# Fitting an antibody to a helical surface with an acidic rim

A site that combines exposed hydrocarbon with charged surroundings poses a double problem. A binder must cover the nonpolar atoms closely while leaving nearby carboxylates and backbone groups with water or another polar partner. The target here, a putative signal transducing protein from Gudongella, presented such a site to an antibody Fv.

Target sequence: MDDKLELVALTEVENEFVLGIVTAILKDNGIPFIIKNKGSGGYMRIVTGSSPYGSSIMVEKSMLERARELITPLIEE

Starting Fv: VH: QVQLVQSGSELKKPGASVKVSCKASGYIFTDGVLHWVRQAPGQGLEWMGWIIARTGSPTYADDFKGRFVFSLDTSVSTAYLQISSLKAEDTAVYYCARDNLKKLIFGYWGQGTLVTVSS VL: DIVMTQSPLSLPVTPGEPASISCKSSQSYLSSEKLEKNLAWYLQKPGQSPQLLIYWASKRASGVPDRFSGSGSGTDFTLKISRVEAEDVGVYYCKQQNKQVAFGQGTKLEIK

Here is the predicted structure of the unmutated complex.
Amino acid sequence: MDDKLELVALTEVENEFVLGIVTAILKDNGIPFIIKNKGSGGYMRIVTGSSPYGSSIMVEKSMLERARELITPLIEE
Amino acid sequence: QVQLVQSGSELKKPGASVKVSCKASGYIFTDGVLHWVRQAPGQGLEWMGWIIARTGSPTYADDFKGRFVFSLDTSVSTAYLQISSLKAEDTAVYYCARDNLKKLIFGYWGQGTLVTVSS
Amino acid sequence: DIVMTQSPLSLPVTPGEPASISCKSSQSYLSSEKLEKNLAWYLQKPGQSPQLLIYWASKRASGVPDRFSGSGSGTDFTLKISRVEAEDVGVYYCKQQNKQVAFGQGTKLEIK
Repeated sequence: MDDKLELVALTEVENEFVLGIVTAILKDNGIPFIIKNKGSGGYMRIVTGSSPYGSSIMVEKSMLERARELITPLIEE
Repeated sequence: QVQLVQSGSELKKPGASVKVSCKASGYIFTDGVLHWVRQAPGQGLEWMGWIIARTGSPTYADDFKGRFVFSLDTSVSTAYLQISSLKAEDTAVYYCARDNLKKLIFGYWGQGTLVTVSS
Repeated sequence: DIVMTQSPLSLPVTPGEPASISCKSSQSYLSSEKLEKNLAWYLQKPGQSPQLLIYWASKRASGVPDRFSGSGSGTDFTLKISRVEAEDVGVYYCKQQNKQVAFGQGTKLEIK
């Protein structure tokens, strides 16, 4: 069953302000996510805040459509 | 077509509270982020924070953590700014503004609400 | 925290002459492209709410005359008015959105 845990990219975010908004919406709606910072070379820990090169917000594949419905009106034209 | 209409001016004594409203129309309210901006007389614009309309989740600038509370009533597409324990230094025009997260702009502003705090 | 520093803070101009306003961001670790996409200019005319002039550092908002132009890269941004008209008086603000929102102090443009 846990072999179905597949993380996929929800969106790419270059701005810390937008990142904060999107992650707040996901958290408040019970959608687990992780943030993959670009340019960090895969080492964790982070960086404080967002990466200067942007971030990818990853969600579990089964939650992707719900996550898109929540954030698309805010961040896409 | 997008409009933000704020409540009228307020005259208050120190120690009182005030609640400023910002009624939105012309867009789906829960698709937006609203910011609050303060402008003291003769001064510049000062960002106070935002509230996410879909979740009701506020974020405050550091100087506004405390006596300033953002809230919403989505049934009437209205955001609120409440200021408690008013001080003379709270005298200002308070604006709400809608964030266009696609372009990162405050494209629509309310007309402003003057709050005067005087003994 | 981001600090946006504008200069000059007061700008008296003769009508028909050019004007230039500088805005400098304290934020330096982002790429120039991201800093540009975070930068906007607003005009607050006397007695009015602020209105958008320029977004993404250089794009004019709808209805803004082409005598207004924005430029810049890195942390340094400039708003230029090629020929100032009486209707251009007011206070100009740069704004950047990153972790938080920051406005510059404002530049009051006046006809002298």

All structures and outcomes here are predictions from a model, and real binding may differ. Residues are numbered sequentially along each chain, without an antibody numbering scheme.

In the starting complex, heavy-chain His35, Trp50, Ile52 and Leu101 together covered the target's Phe17, Ile21, Ile25 and Leu74. The light chain met a more polar edge formed by target Glu14, Asn15 and Glu16.

## The heavy-chain loops along the helices

The first mutant, heavy-chain Thr55→Ile in CDR-H2, was predicted to strengthen binding. Threonine had rested against target Ile25 and Asp28, and isoleucine kept those contacts while also reaching Ala24. Both side chains branch at the β-carbon, so replacing the hydroxyl with an ethyl group probably covered more of the helix without much rearrangement. The substitution was carried forward.

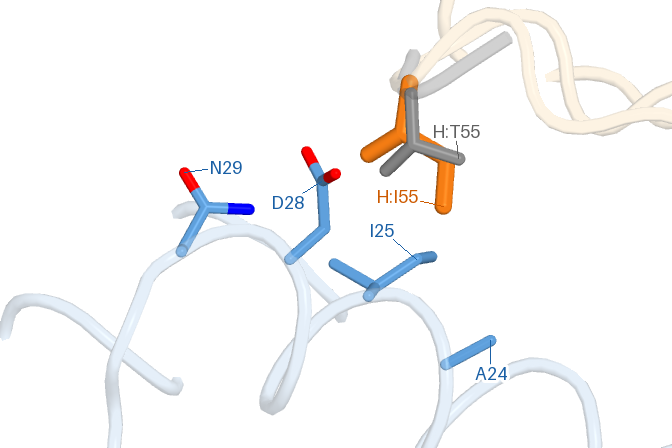
Heavy-chain Thr55→Ile beside target Ala24, Ile25 and Asp28, with the old side chain gray, the new one orange and the target residues blue. Here and below, any dashes link polar atoms that lie close in one sampled model; a bond that most other predictions lack is treated as absent in the text.

Heavy-chain Asp31→Ile, in CDR-H1, underperformed the best design so far in silico. The aspartate had lain against target Pro73. Isoleucine might seem a natural partner for a proline ring, but the model could not place the mutant reliably, leaving the cause unknown.

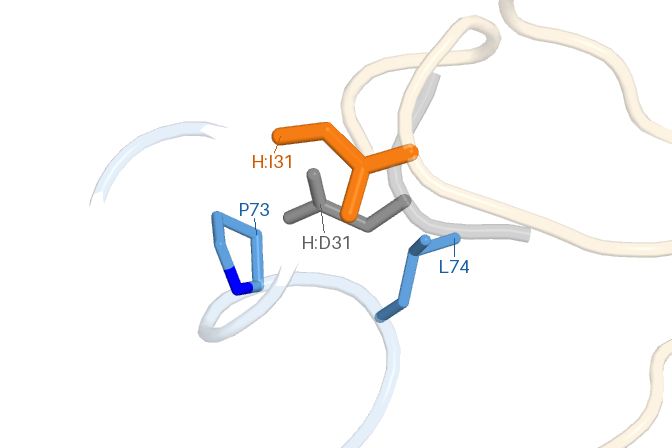
Heavy-chain Asp31→Ile near target Pro73 and Leu74.

With heavy-chain Arg54→Leu/Leu104→Pro, the modelled interaction got weaker. Arginine had formed a hydrogen bond to the backbone of target Leu70, whereas leucine leaned on Ile25. In CDR-H3, proline only grazed target Asn15, where leucine had made fuller contact. Light-chain Glu33 also came close to the like-charged target Glu14. Any of these changes could have contributed.

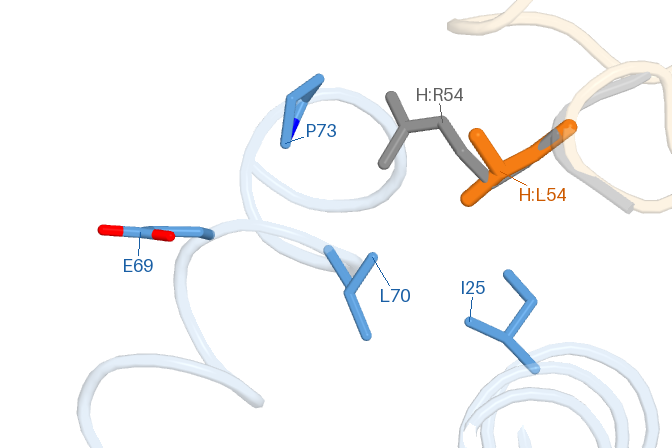
Heavy-chain Arg54→Leu with target Ile25, Leu70 and Pro73.

## The central patch and its borders

Heavy-chain Val33→Ala/light-chain Lys34→Arg was less likely to bind, by the model. Valine had touched target Ile21, while the CDR-L1 lysine had hydrogen-bonded to the backbone of target Glu14, Ser51 and Pro52 and lain along Pro52 and Tyr53. Alanine may have left a gap, or arginine may have fitted those backbone groups poorly, but no dependable structure emerged to test either idea.

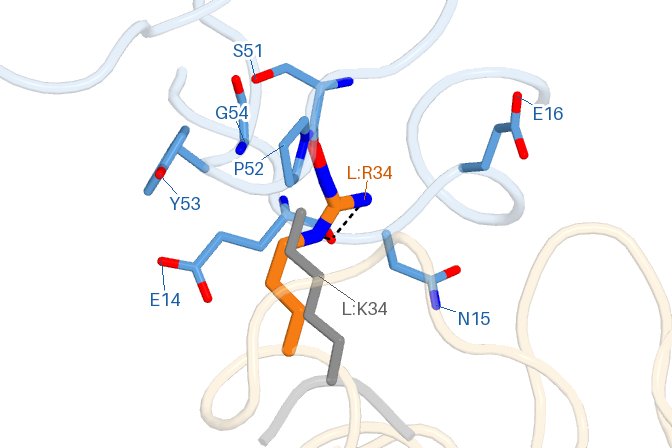
Light-chain Lys34→Arg among target Glu14, Ser51, Pro52 and Tyr53.

The modelled interface deteriorated with heavy-chain Val33→Ile/Asp99→Tyr. The original residues had met target Ile21 and Phe17, respectively. Both replacements were larger, which makes crowding plausible, although the mutant's geometry was too uncertain to show it.

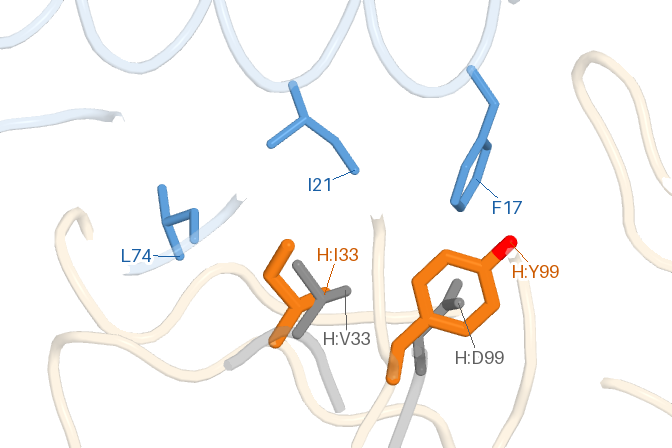
Heavy-chain Val33→Ile/Asp99→Tyr with target Phe17, Ile21 and Leu74.

Heavy-chain Asp31→Leu/light-chain Lys34→Thr was predicted to weaken binding. It again put hydrocarbon in place of the aspartate beside target Pro73, and threonine was probably too short to reach the backbone groups that lysine had bonded. The new contacts could not be assigned with confidence.

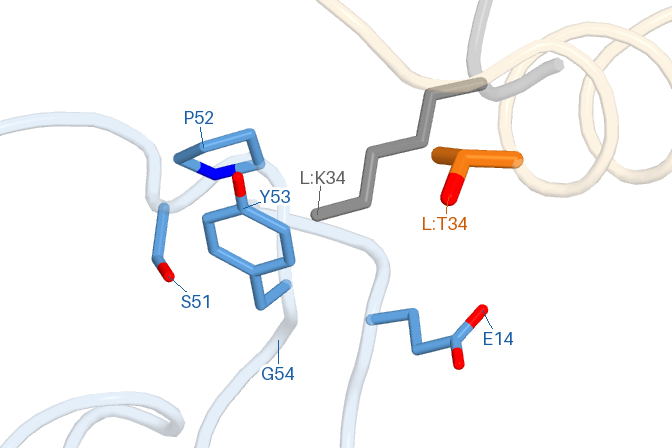
Light-chain Lys34→Thr near target Glu14, Ser51, Pro52 and Tyr53.

The next mutant, heavy-chain Ile55→Glu/Asp99→Val, underperformed in silico. Isoleucine had covered target Ala24, Ile25 and Asp28, and aspartate had adjoined Phe17. A glutamate next to target Asp28 would invite charge repulsion, but this remained an inference because the model settled on no reliable arrangement.

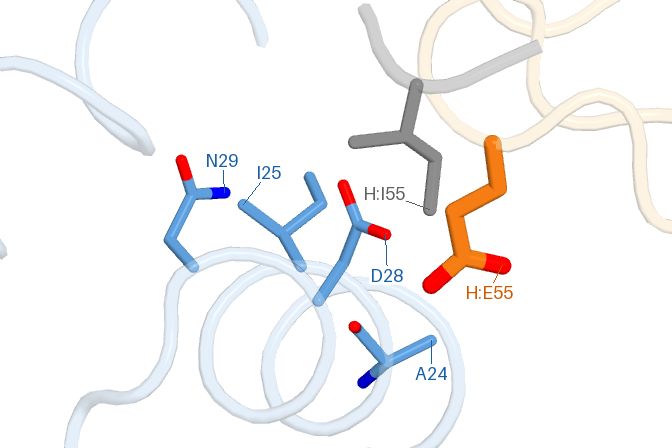
Heavy-chain Ile55→Glu beside target Ala24, Ile25 and Asp28.

## CDR-H3 and the surrounding loops

Heavy-chain Leu101→Pro/Leu104→Asn made the modelled interaction weaker. Leu101 had spanned target Phe17, Ile21 and Leu74, whereas proline reached only Ile21. The new asparagine formed a hydrogen bond to target Asn15, but this apparently could not offset the lost nonpolar cover or the constraint that proline places on a loop.

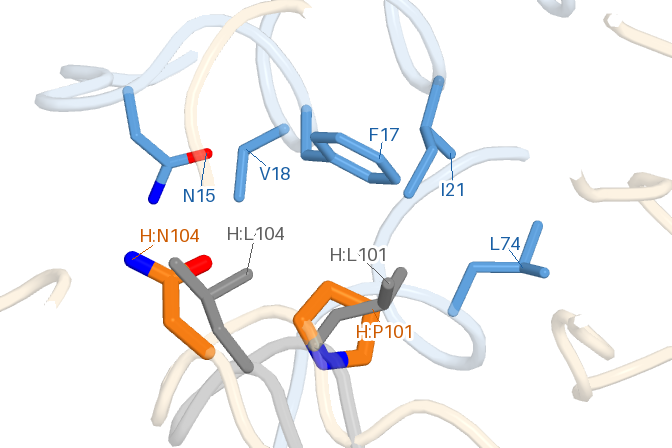
Heavy-chain Leu101→Pro/Leu104→Asn with target Asn15, Phe17, Ile21 and Leu74.

Heavy-chain Lys102→Arg/light-chain Lys34→Tyr left predicted binding essentially unchanged. Arginine retained contact with target Glu76 and Glu77 and added Ile75. Tyrosine gave up the lysine's hydrogen bonds, settled against target Glu14 and Asn15, and bonded to Asn15 and the Glu16 backbone. Elsewhere, light-chain Tyr29 reached target Thr48, and light-chain Asn98 bonded to target Ser50. Gains and losses seemingly balanced, and the best design so far still carried only heavy-chain Thr55→Ile.

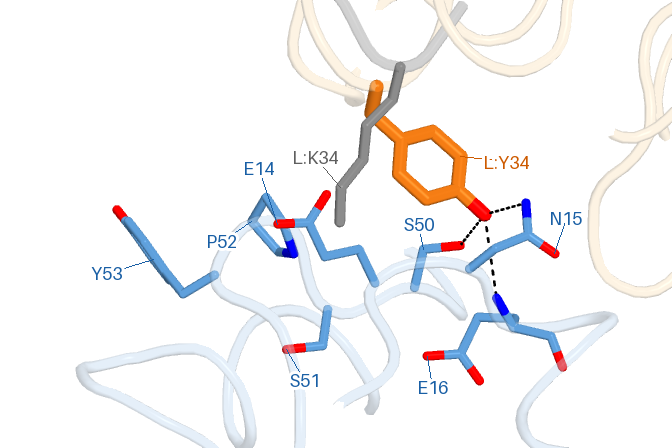
Light-chain Lys34→Tyr among target Glu14, Asn15, Glu16 and Pro52.

With heavy-chain Arg54→Lys/Leu101→Met, the modelled interface improved. Lysine exchanged the arginine's hydrogen bond to the target Leu70 backbone for close contact with Ile25 and Leu70. Methionine kept target Ile21 and Leu74 but met Val18 in place of Phe17. These flexible, unbranched side chains may have conformed better to the helices, although neither was tested alone. Both were retained.

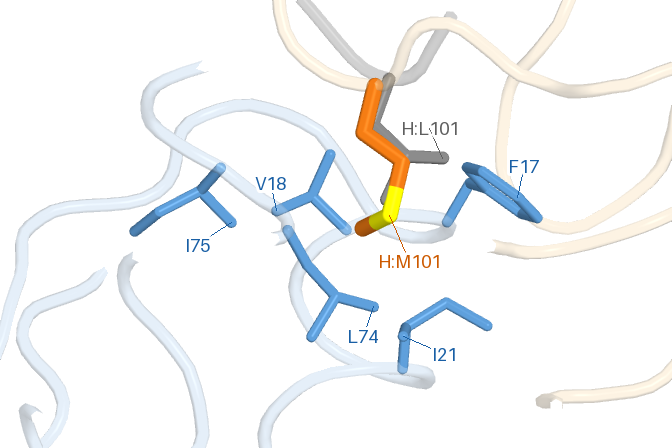
Heavy-chain Leu101→Met with target Phe17, Val18, Ile21 and Leu74.

## The light-chain edge and the helical flank

Heavy-chain Asp31→Gly/light-chain Asn38→Lys was far less likely to bind, by the model. Glycine traded the contact with target Pro73 for a backbone-to-backbone hydrogen bond with Leu74. Lysine, like the asparagine before it, merely brushed target Asn15, and light-chain Asn98 lost its bond to the target Glu16 backbone. That loss or a looser CDR-H1 may have mattered, but the contacts did not fully explain so large a decline.

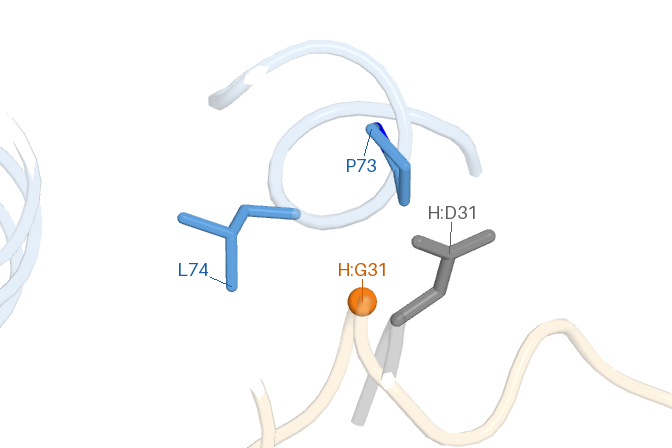
Heavy-chain Asp31→Gly near target Pro73 and Leu74.

For heavy-chain Ile52→Leu/light-chain Asn98→Pro, the modelled interaction got weaker. Leucine preserved the contacts with target Ile21 and Ile25. The CDR-L3 asparagine had bonded to target Asn15 and the Glu16 backbone, while proline used its own backbone to engage Asn15, Glu16 and Phe17. Other contacts appeared too, including a salt bridge from light-chain Lys99 to target Glu16. These apparent gains left the outcome unexplained.

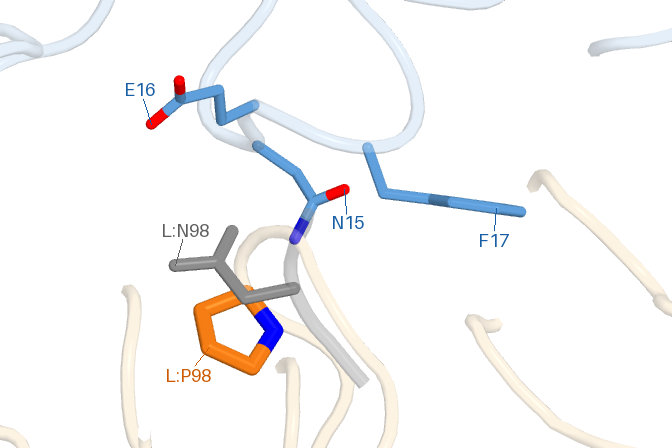
Light-chain Asn98→Pro beside target Asn15, Glu16 and Phe17.

Heavy-chain Ile55→Asn/light-chain Leu30→Glu was predicted to weaken binding greatly. Asparagine kept target Asp28 but lost Ala24 and Ile25. The light-chain leucine had lacked a steady partner, and glutamate only skimmed target Pro52. Lost hydrophobic cover would agree with the other results at heavy-chain position 55, though adding negative charge against an acidic target may also have hurt.

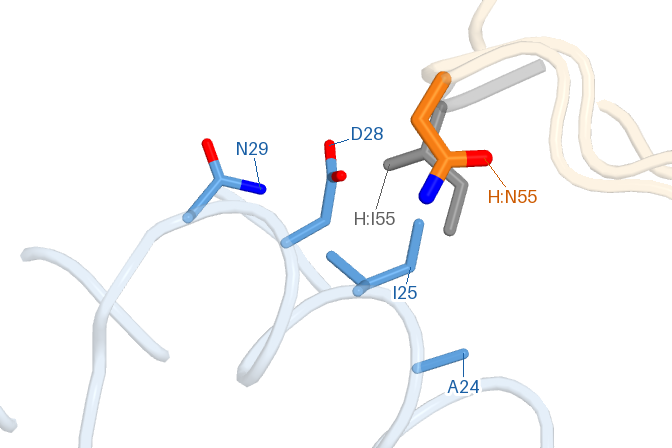
Heavy-chain Ile55→Asn beside target Ala24, Ile25 and Asp28.

Light-chain Tyr29→Asp/Gln97→Ile outperformed the best design so far in silico. Tyrosine had scarcely reached target Pro52, and aspartate made no lasting contact. Isoleucine, like glutamine, lay against target Phe17 and bonded to Asn15 through its backbone, an interaction that needs no polar side chain. Heavy-chain Met101 now also met target Phe17. A more hydrophobic enclosure for that ring was a plausible cause, though the substitutions were not separated. Both were carried forward.

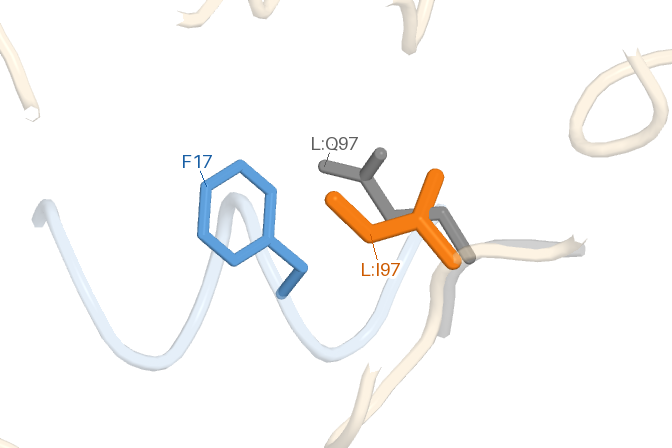
Light-chain Gln97→Ile next to target Phe17.

The modelled interaction got stronger with heavy-chain Gly32→Ala/light-chain Lys34→Gln, and the pair was kept. Alanine touched target Leu74 as lightly as glycine had, but heavy-chain Lys54 gained contact with that leucine. Glutamine replaced the lysine's contacts with target Glu14, Pro52 and Tyr53, including a bond to the Pro52 backbone, with a hydrogen bond to the Glu14 backbone. A stiffer CDR-H1, a better-placed donor, or both could have been responsible.

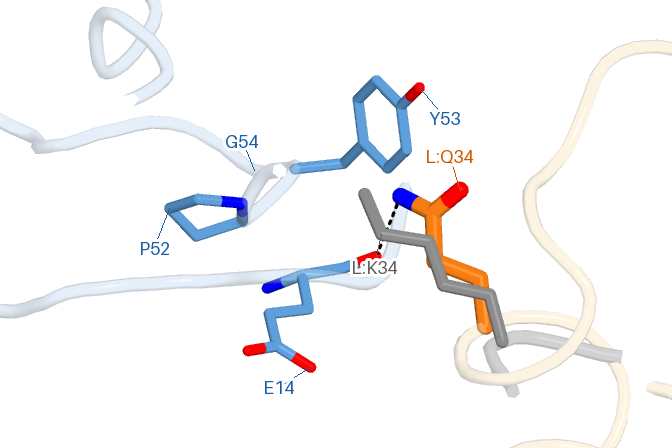
Light-chain Lys34→Gln with target Glu14, Pro52 and Tyr53.

## The interface as a whole

The best design overall combined heavy-chain Gly32→Ala/Arg54→Lys/Thr55→Ile/Leu101→Met with light-chain Tyr29→Asp/Lys34→Gln/Gln97→Ile. By the model, it was far more likely to bind than the starting Fv, and its interface was predicted with confidence.

Final Fv: VH: QVQLVQSGSELKKPGASVKVSCKASGYIFTDAVLHWVRQAPGQGLEWMGWIIAKIGSPTYADDFKGRFVFSLDTSVSTAYLQISSLKAEDTAVYYCARDNMKKLIFGYWGQGTLVTVSS VL: DIVMTQSPLSLPVTPGEPASISCKSSQSDLSSEQLEKNLAWYLQKPGQSPQLLIYWASKRASGVPDRFSGSGSGTDFTLKISRVEAEDVGVYYCKQINKQVAFGQGTKLEIK

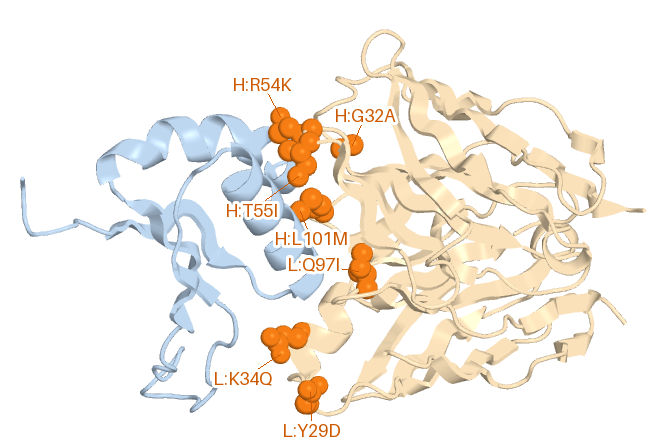
The whole final complex, with the target pale blue, the binder pale orange and the side chains that differ from the start as orange spheres.

The predictions favored close, largely nonpolar cover of target Phe17, Ile21, Ile25 and Leu74. Heavy-chain Val33, His35, Trp50 and Ile52 formed its base, joined by a flexible methionine at 101, a long lysine at 54 and light-chain Ile97. The clearest preference was for hydrophobic isoleucine at heavy-chain 55, the only retained substitution tested alone.

At the acidic edge, the favored design used polar partners. Light-chain Gln34 and Asn98 bonded to the target backbone, and light-chain Lys37 formed a salt bridge with target Glu14.

The predictions argued against polar or acidic residues at heavy-chain 55, replacing heavy-chain Asp31, Val33 or Asp99, and introducing proline into the contacting CDR3 loops. Most of these cautions rest on paired substitutions and are therefore tentative.